# Side-chain substitutions in a minibinder against an HxlR-type helix-turn-helix protein

The target is a bacterial protein containing an HxlR-type helix-turn-helix (HTH) domain, a fold commonly associated with DNA binding.

Target sequence: MDKNKKYNCFFEFTLDIVGGKWKPIILYYINIRSVARHSELKRFIPSINERMLTRQLRELEDDKLIERKVYPVVPPKVEYRLTEYGKSLIPILKSLVLWGKDYAKAIKFDNFKMEFPEN

The binding site has a helical part rich in arginine, formed by the target's His38, Ser39, Glu50, Arg51, Thr54, Arg55 and Arg58. Strands contribute Arg68, Val70, Tyr71 and Val78, while loops supply Asn4, Arg37 and a nonpolar stretch containing Pro72, Val73, Pro75 and Pro76.

The starting design is a helical minibinder of 89 residues: DLEKMNEAYKFIPNFFKNLHKAKKDPEALEAARKEAQARIKILEKIKKKYEAEEGDEDAKDAAKYTQALIFNLQDILEEVEKAKAKLAQ

In silico complex, binder last:
Amino acid sequence: MDKNKKYNCFFEFTLDIVGGKWKPIILYYINIRSVARHSELKRFIPSINERMLTRQLRELEDDKLIERKVYPVVPPKVEYRLTEYGKSLIPILKSLVLWGKDYAKAIKFDNFKMEFPEN
Amino acid sequence: DLEKMNEAYKFIPNFFKNLHKAKKDPEALEAARKEAQARIKILEKIKKKYEAEEGDEDAKDAAKYTQALIFNLQDILEEVEKAKAKLAQ
Repeated sequence: MDKNKKYNCFFEFTLDIVGGKWKPIILYYINIRSVARHSELKRFIPSINERMLTRQLRELEDDKLIERKVYPVVPPKVEYRLTEYGKSLIPILKSLVLWGKDYAKAIKFDNFKMEFPEN
Repeated sequence: DLEKMNEAYKFIPNFFKNLHKAKKDPEALEAARKEAQARIKILEKIKKKYEAEEGDEDAKDAAKYTQALIFNLQDILEEVEKAKAKLAQ
């Protein structure tokens, strides 16, 4: 989020933090894995390019929705997980999933990979 | 190698946290450009070292993390060039 920006409403503020195509998807998949490495996120979301994934992760970390844990080993081990604020968004994202499932049935759209089961 | 990665990891968010001030300070912009470029050179060597360790999944992940740090430093270079262009107007 841009701390120098004046927002018209809370929804505009919310979208500036978690909006766009990638941030909700990244948060959702980190929740499914509980803890995820960078390479795992790229594999789960193959359509995002590496530079965009890296930018999205930095912004999510700056906004305190995810945290990075760096283990002091060689080679370094780096993991991402949701913060408490990041976890608080998950019920909202699950509601979006339910809406999407219902809408997909209504328009008879069924082109889903379903590579990872949802909880 | 871990020390150099941790130094980049601390530098990157500190630059973005202070970007609004740095945009108005040509000396801060040039210092950030020089530091970002120097750190990219160091991290490129570290990345290639880990890429050469074939069959090691931990090395593959470390190489991708190192590349992620390089991407963040390249974003800093882009922000510096954008800010310098605005100051020249």

Each candidate is made from the best design so far and compared with it. All structures and binding effects described here are computed predictions, and none has been measured.

## L69F

Replacing Leu69 in the binder's third helix with phenylalanine is predicted to diminish binding. Both side chains only graze the target's Arg68. Elsewhere, binder Asn72 gains a hydrogen bond and Asp75 a salt bridge, both with target Arg58, so the contacts do not explain the decline. Leu69 stays.

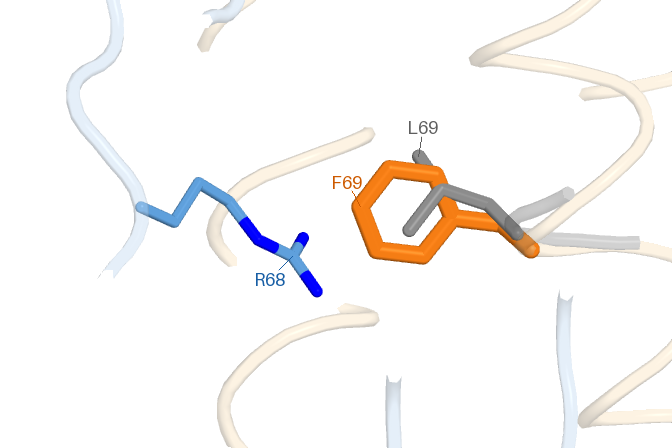
L69F is shown near target Arg68, with the old side chain in gray, the new one in orange and the target residue in blue. The close-ups each come from a single predicted structure, whose polar contacts are dashed; the text follows the consensus of the predictions, so the two can differ.

## D75S

Serine in place of Asp75, also in helix 3, is strongly disfavored by the calculation. The aspartate forms salt bridges with the target's Arg51 and Arg55, whereas the serine candidate cannot be placed reliably on the target. A short, neutral hydroxyl is probably a poor replacement for a carboxylate among these positive charges.

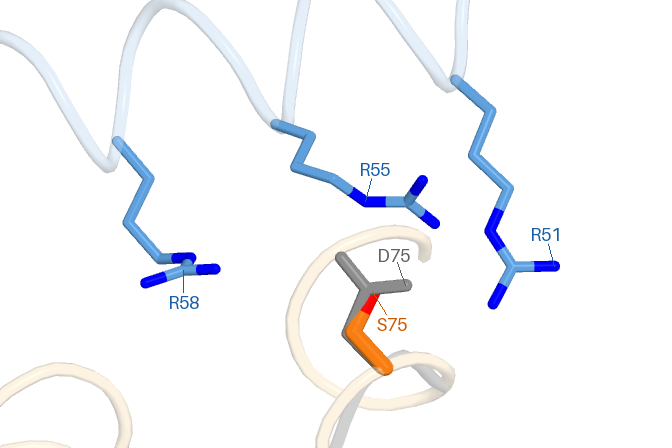
The D75S candidate is laid onto the earlier design's pose, with target Arg51, Arg55 and Arg58.

## D75W

Tryptophan at the same binder position is predicted to diminish binding greatly. No dependable pose emerges to show what replaces the salt bridges. Although an indole ring can stack against arginine, the poor showing of both a small and a large neutral residue suggests that the missing charge matters most. Asp75 is retained.

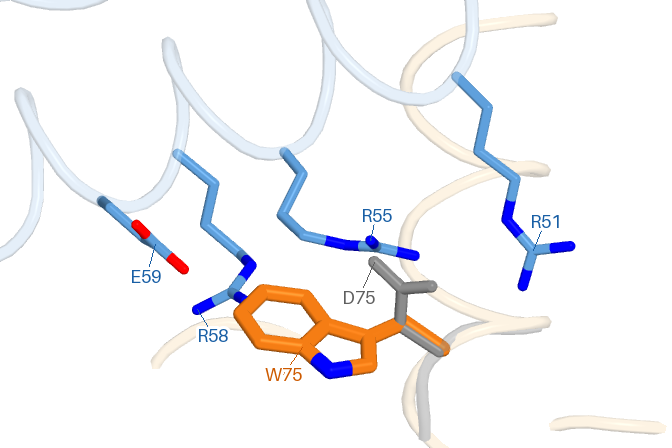
D75W is superimposed on the earlier design's pose beside target Arg51, Arg55, Arg58 and Glu59.

## F16L

The calculation disfavors exchanging Phe16, in the binder's first helix, for leucine. The phenyl ring lies against target Arg58, but leucine keeps no consistent contact with the target, probably because it lacks the ring's reach and flat face. New hydrogen bonds from binder Tyr9 to target Arg68 and from binder Gln74 to target Arg51 do not make up the difference, and Phe16 stays.

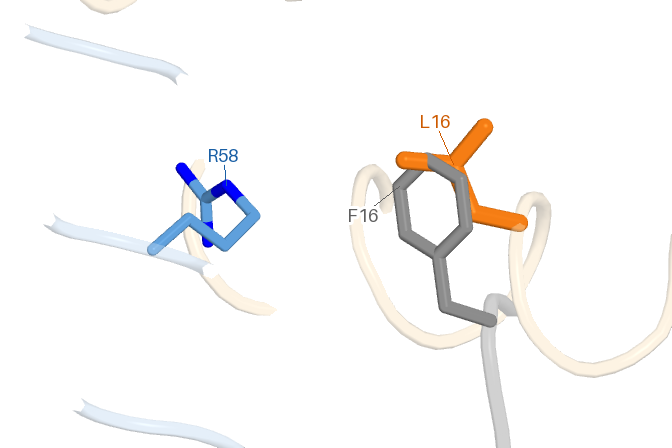
F16L is shown with target Arg58.

## Y50V/F71L

This candidate pairs valine for Tyr50 in helix 2 with leucine for Phe71 in helix 3, and it is strongly disfavored by the calculation. In the starting design, Tyr50 covers the target's Pro75 and Pro76, and Phe71 rests on its Glu50, Arg51 and Thr54. With both rings gone, the binder's placement is uncertain. Lost packing surface is a plausible cause, although the effect cannot be assigned to either substitution. Neither is kept.

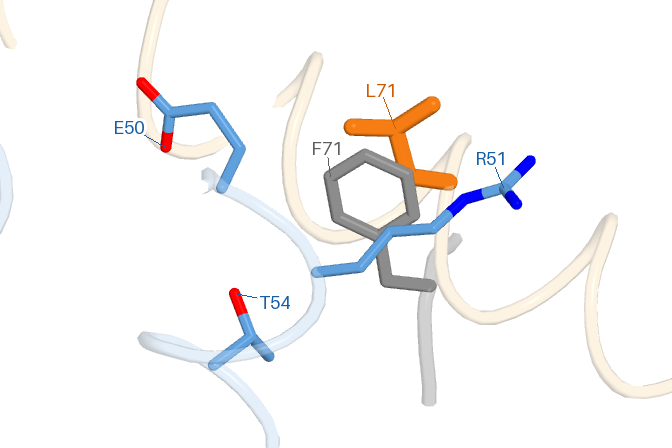
The F71L substitution appears with target Glu50, Arg51 and Thr54.

## A62W

Enlarging Ala62 of helix 3 to tryptophan is predicted to diminish binding sharply. The alanine methyl group sits against target Pro75, and the tryptophan candidate yields no trustworthy complex. The helix probably passes too close to this loop to admit an indole ring, and alanine remains.

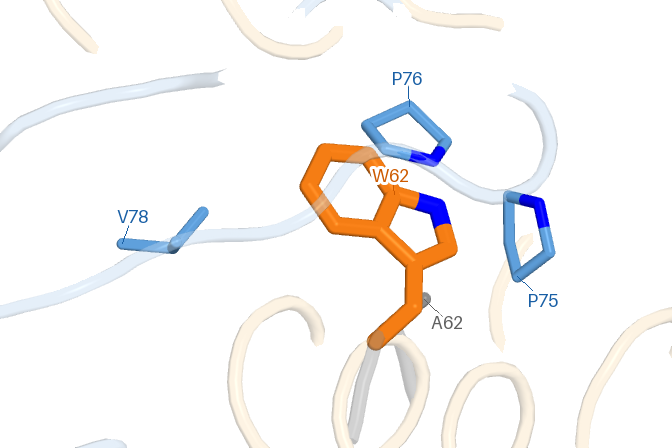
A62W is shown beside target Pro75, Pro76 and Val78.

## F71Y

Changing binder Phe71 to tyrosine leaves predicted binding about the same. Either ring lies against the target's Glu50, Arg51 and Thr54, and the added hydroxyl finds no new partner on the target. The starting sequence remains the best design so far.

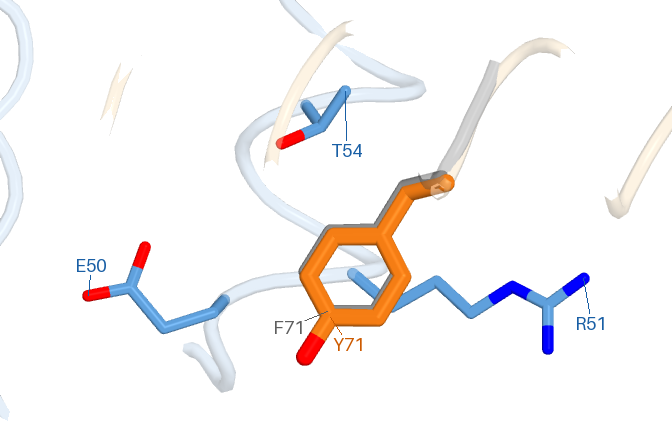
F71Y is shown with target Glu50, Arg51 and Thr54.

## E78K

A charge reversal in helix 3, from Glu78 to lysine, is disfavored by the calculation. Glutamate forms a salt bridge with target Arg51, while the lysine candidate's pose is too uncertain to interpret. Lysine would forfeit that pairing and may be repelled by the arginine. Glu78 is kept.

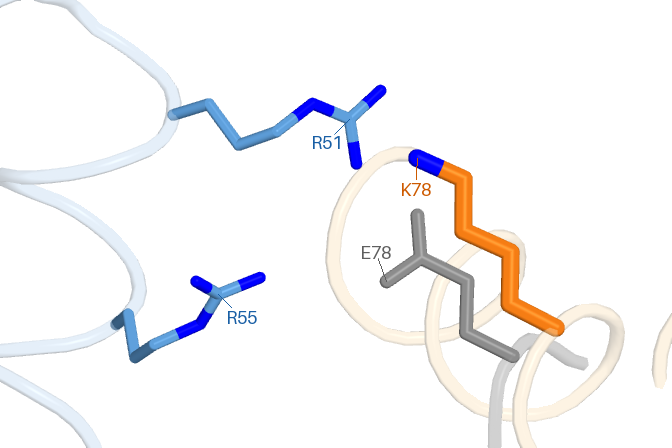
E78K appears alongside target Arg51 and Arg55.

## N72D

Converting Asn72 in helix 3 to aspartate is predicted to boost binding. Asparagine only brushes the target's Thr54 and Arg58, whereas aspartate packs against Arg58 and forms a salt bridge with it. Binder Asp75 also gains a salt bridge to that arginine. Because asparagine and aspartate are nearly the same size, the benefit probably comes from adding negative charge beside the basic patch. This candidate becomes the best design so far.

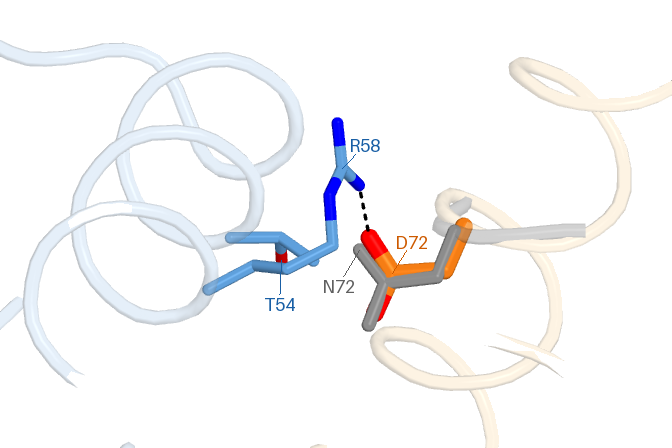
N72D is shown with target Thr54 and Arg58.

## A62V

Valine at binder position 62 is predicted to diminish binding. It touches target Pro76 as well as the Pro75 that alanine already contacts, so wider contact does not guarantee a better fit. As with tryptophan, the extra bulk may crowd the loop, and the branched valine is also less suited to a helix. Ala62 stays.

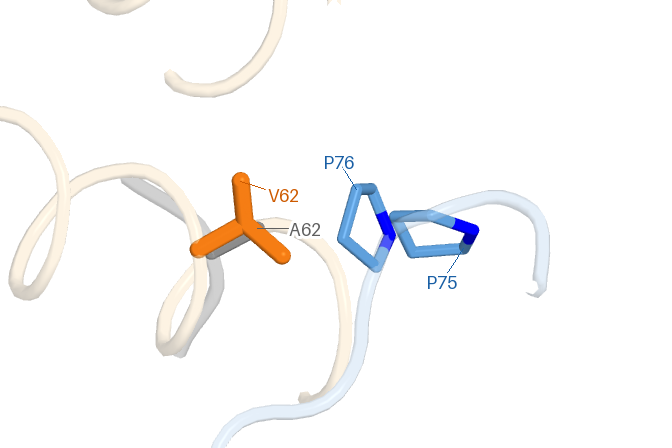
A62V is drawn next to target Pro75 and Pro76.

## K64M

The calculation favors methionine in place of Lys64 in helix 3. Lysine contacts target Ser39 and forms a salt bridge with Glu50. Methionine gives up that bridge but packs against the target's His38, Ser39, Lys42 and Glu50, and binder Asp61 gains packing against Ser39.

A flexible, nonpolar chain may fit this surface better, and it also removes a positive charge near target Lys42. K64M is carried forward with N72D.

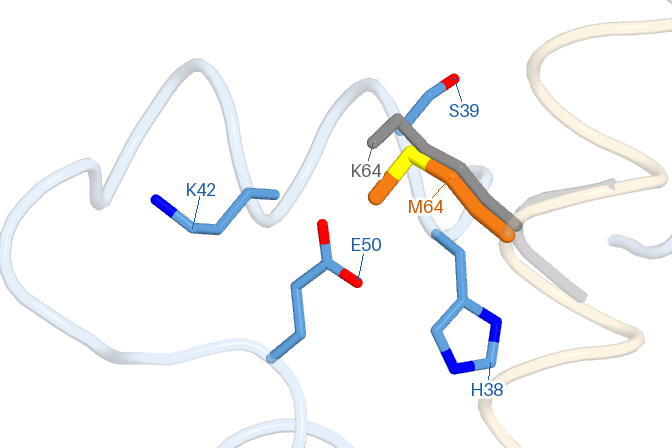
K64M is shown among target His38, Ser39, Lys42 and Glu50.

## F71Y

Tyrosine at binder position 71, now combined with Met64 and Asp72, makes no appreciable difference to predicted binding. Its ring meets target Glu50, Arg51 and Thr54 just as phenylalanine does, and the substitution is not adopted.

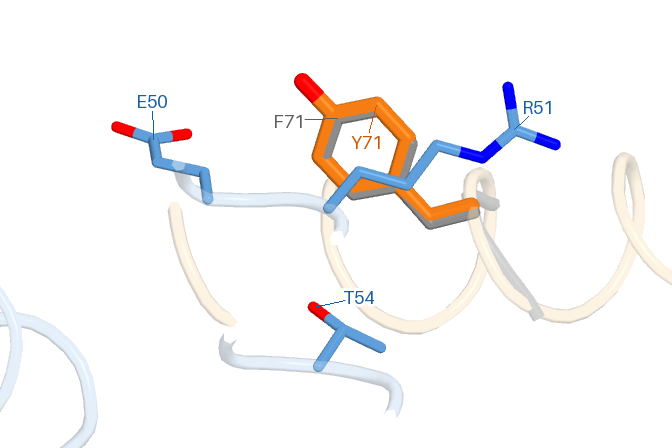
Target Glu50, Arg51 and Thr54 are drawn around F71Y.

## D61E/Y65D

Two substitutions in helix 3, glutamate for Asp61 and aspartate for Tyr65, are together predicted to boost binding. Glu61 preserves the packing and salt bridge with target Arg37 and a hydrogen bond to Ser39, although it loses the packing and backbone hydrogen bond that Asp61 makes with that serine. Tyr65 hydrogen-bonds to target Arg68 and lies against Arg68 and Val78. Asp65 keeps the Val78 contact and forms a salt bridge with Arg37.

The surrounding contacts shift too. Binder Tyr9 gains packing against target Val70 and Val78 while losing its hydrogen bond to the target's own Glu61. Binder Asp58 loses its salt bridge to target Arg37, and Met64 no longer touches target Lys42. The gain may reflect the new arrangement of carboxylates around Arg37 or the repacking of Tyr9, and neither substitution can be credited alone. Both enter the best design so far.

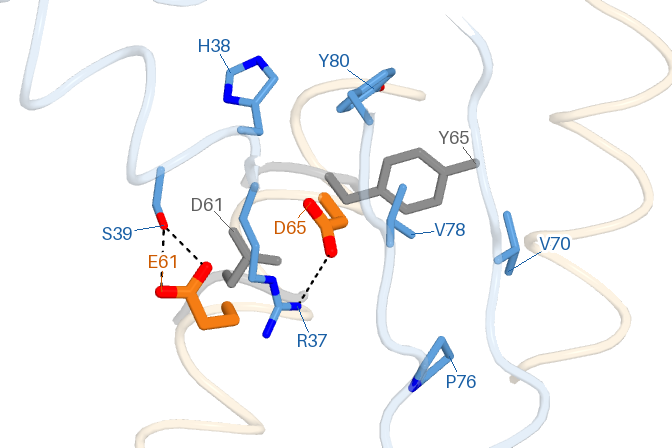
D61E/Y65D is shown with target Arg37, His38, Ser39, Val70, Pro76, Val78 and Tyr80.

## L2F/D75Y

Phenylalanine for Leu2 in helix 1, combined with tyrosine for Asp75 in helix 3, is heavily disfavored by the calculation. Leu2 contacts the target's Pro72 and Pro76, whereas Phe2 contacts Val70, Tyr71 and Pro72. Tyr75 rests against target Arg55 and Arg58, but the aspartate's salt bridges to Arg51, Arg55 and Arg58 are gone. Binder Gln74 gains a hydrogen bond to target Arg51, and binder Ala68 loses contact with target Thr54.

The earlier results at position 75 point to the lost charge as the likely cause, though the contribution of L2F is unresolved. Both substitutions are discarded.

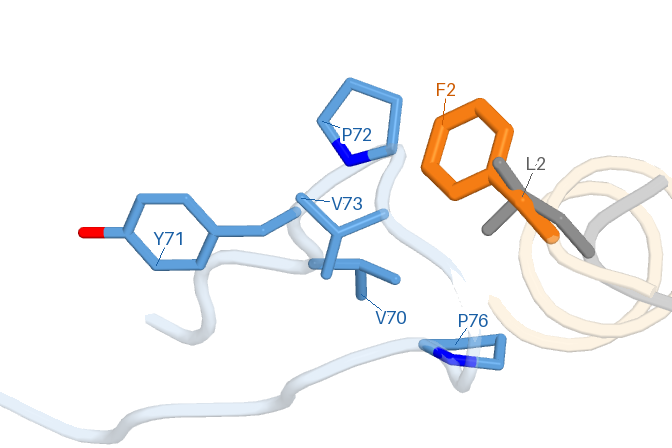
The L2F substitution appears with target Val70, Tyr71, Pro72, Val73 and Pro76.

## F16Q

Glutamine in place of Phe16 in helix 1 is predicted to diminish binding. Where the ring packs against target Arg58, glutamine makes only glancing contact with Arg58 and Asp62. Together with the leucine result, this suggests that an aromatic face suits this arginine better than an aliphatic or neutral polar chain. Phe16 is retained.

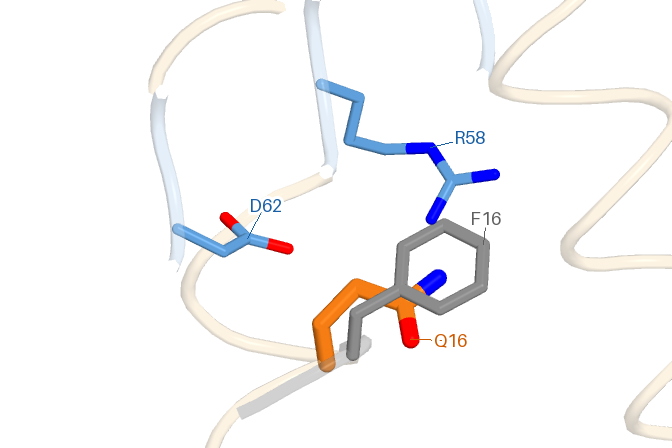
F16Q is shown near target Arg58 and Asp62.

## F71Y

In the design that now includes Glu61 and Asp65, the calculation is essentially indifferent to replacing binder Phe71 with tyrosine. Contacts with target Glu50, Arg51 and Thr54 persist. The hydroxyl thus appears tolerated but unhelpful in each background examined, and phenylalanine stays.

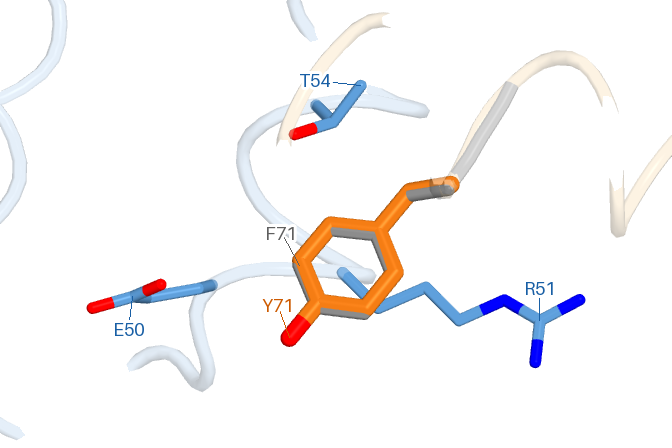
F71Y appears beside target Glu50, Arg51 and Thr54.

## F71R

Arginine at binder position 71 is predicted to diminish binding severely. Phenylalanine packs across target Glu50, Arg51 and Thr54, but no reliable arrangement is found for the arginine candidate. Although arginine could in principle pair with Glu50, it removes the aromatic ring and brings positive charge close to Arg51, either of which may account for the result. It is not kept.

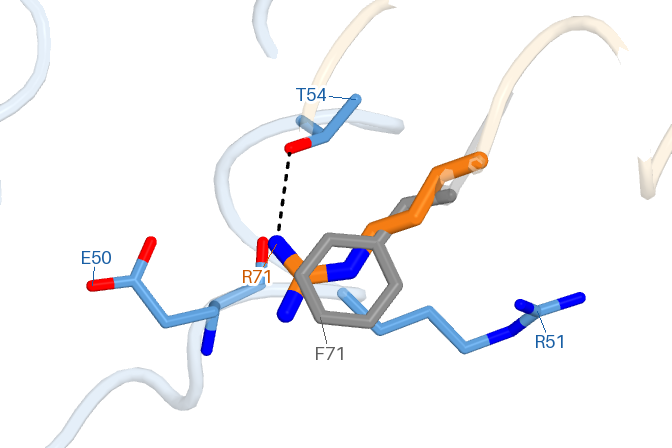
F71R is shown with target Glu50, Arg51 and Thr54.

## D65R/F71Q

The calculation strongly disfavors arginine for Asp65 together with glutamine for Phe71, both in helix 3. The modelled complex is too uncertain for new contacts to be assigned. D65R puts a like charge where aspartate pairs with target Arg37, and F71Q removes the ring that covers target Glu50, Arg51 and Thr54. Either could be costly, and this candidate does not separate them. Neither is adopted.

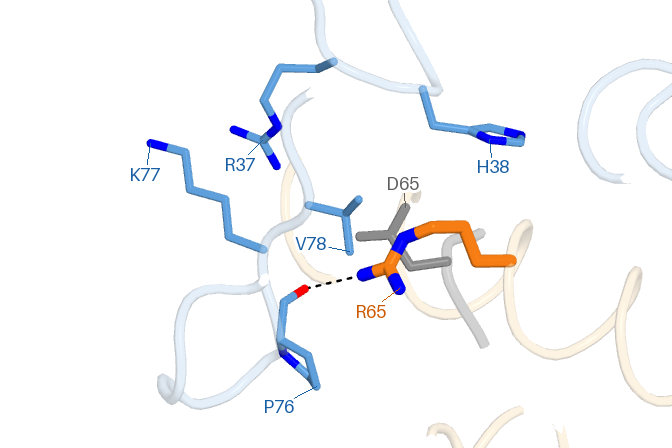
The D65R substitution is drawn with target Arg37, His38, Pro76, Lys77 and Val78.

## The final design and the target's preferences

The best design overall carries D61E/K64M/Y65D/N72D. It is strongly favored over the starting design by the calculation, and its interface is predicted with confidence.

Final sequence: DLEKMNEAYKFIPNFFKNLHKAKKDPEALEAARKEAQARIKILEKIKKKYEAEEGDEDAKEAAMDTQALIFDLQDILEEVEKAKAKLAQ

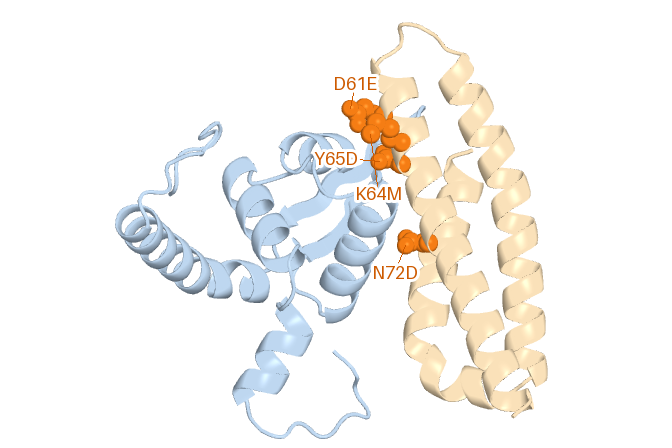
The whole final complex shows the target in pale blue and the binder in pale orange, with side chains that differ from the start as orange spheres.

The predictions favor a binder whose third helix presents carboxylates to the target's arginines. Binder Glu61 and Asp65 pair with Arg37, Asp72 with Arg58, and Glu78 with Arg51, while Asp75 reaches Arg51, Arg55 and Arg58. The evidence for Glu61 and Asp65 applies to them as a pair.

Around these charges, the predictions favor phenylalanine at binder position 16 against target Arg58, and phenylalanine or tyrosine at 71 over target Glu50, Arg51 and Thr54. Methionine is preferred to lysine at 64, where it rests on target Ser39 in the final model, and a small alanine suits position 62 beside target Pro75. Binder Leu2, Met5, Tyr9 and Tyr50 cover the proline-rich loop and adjoining strands, although none is tested by a single substitution.

The calculations argue against neutral replacements for binder Asp75, added bulk at position 62, loss of the aromatic ring at 16 or 71, and positive charge at 71 or 78, close to the target's Arg51.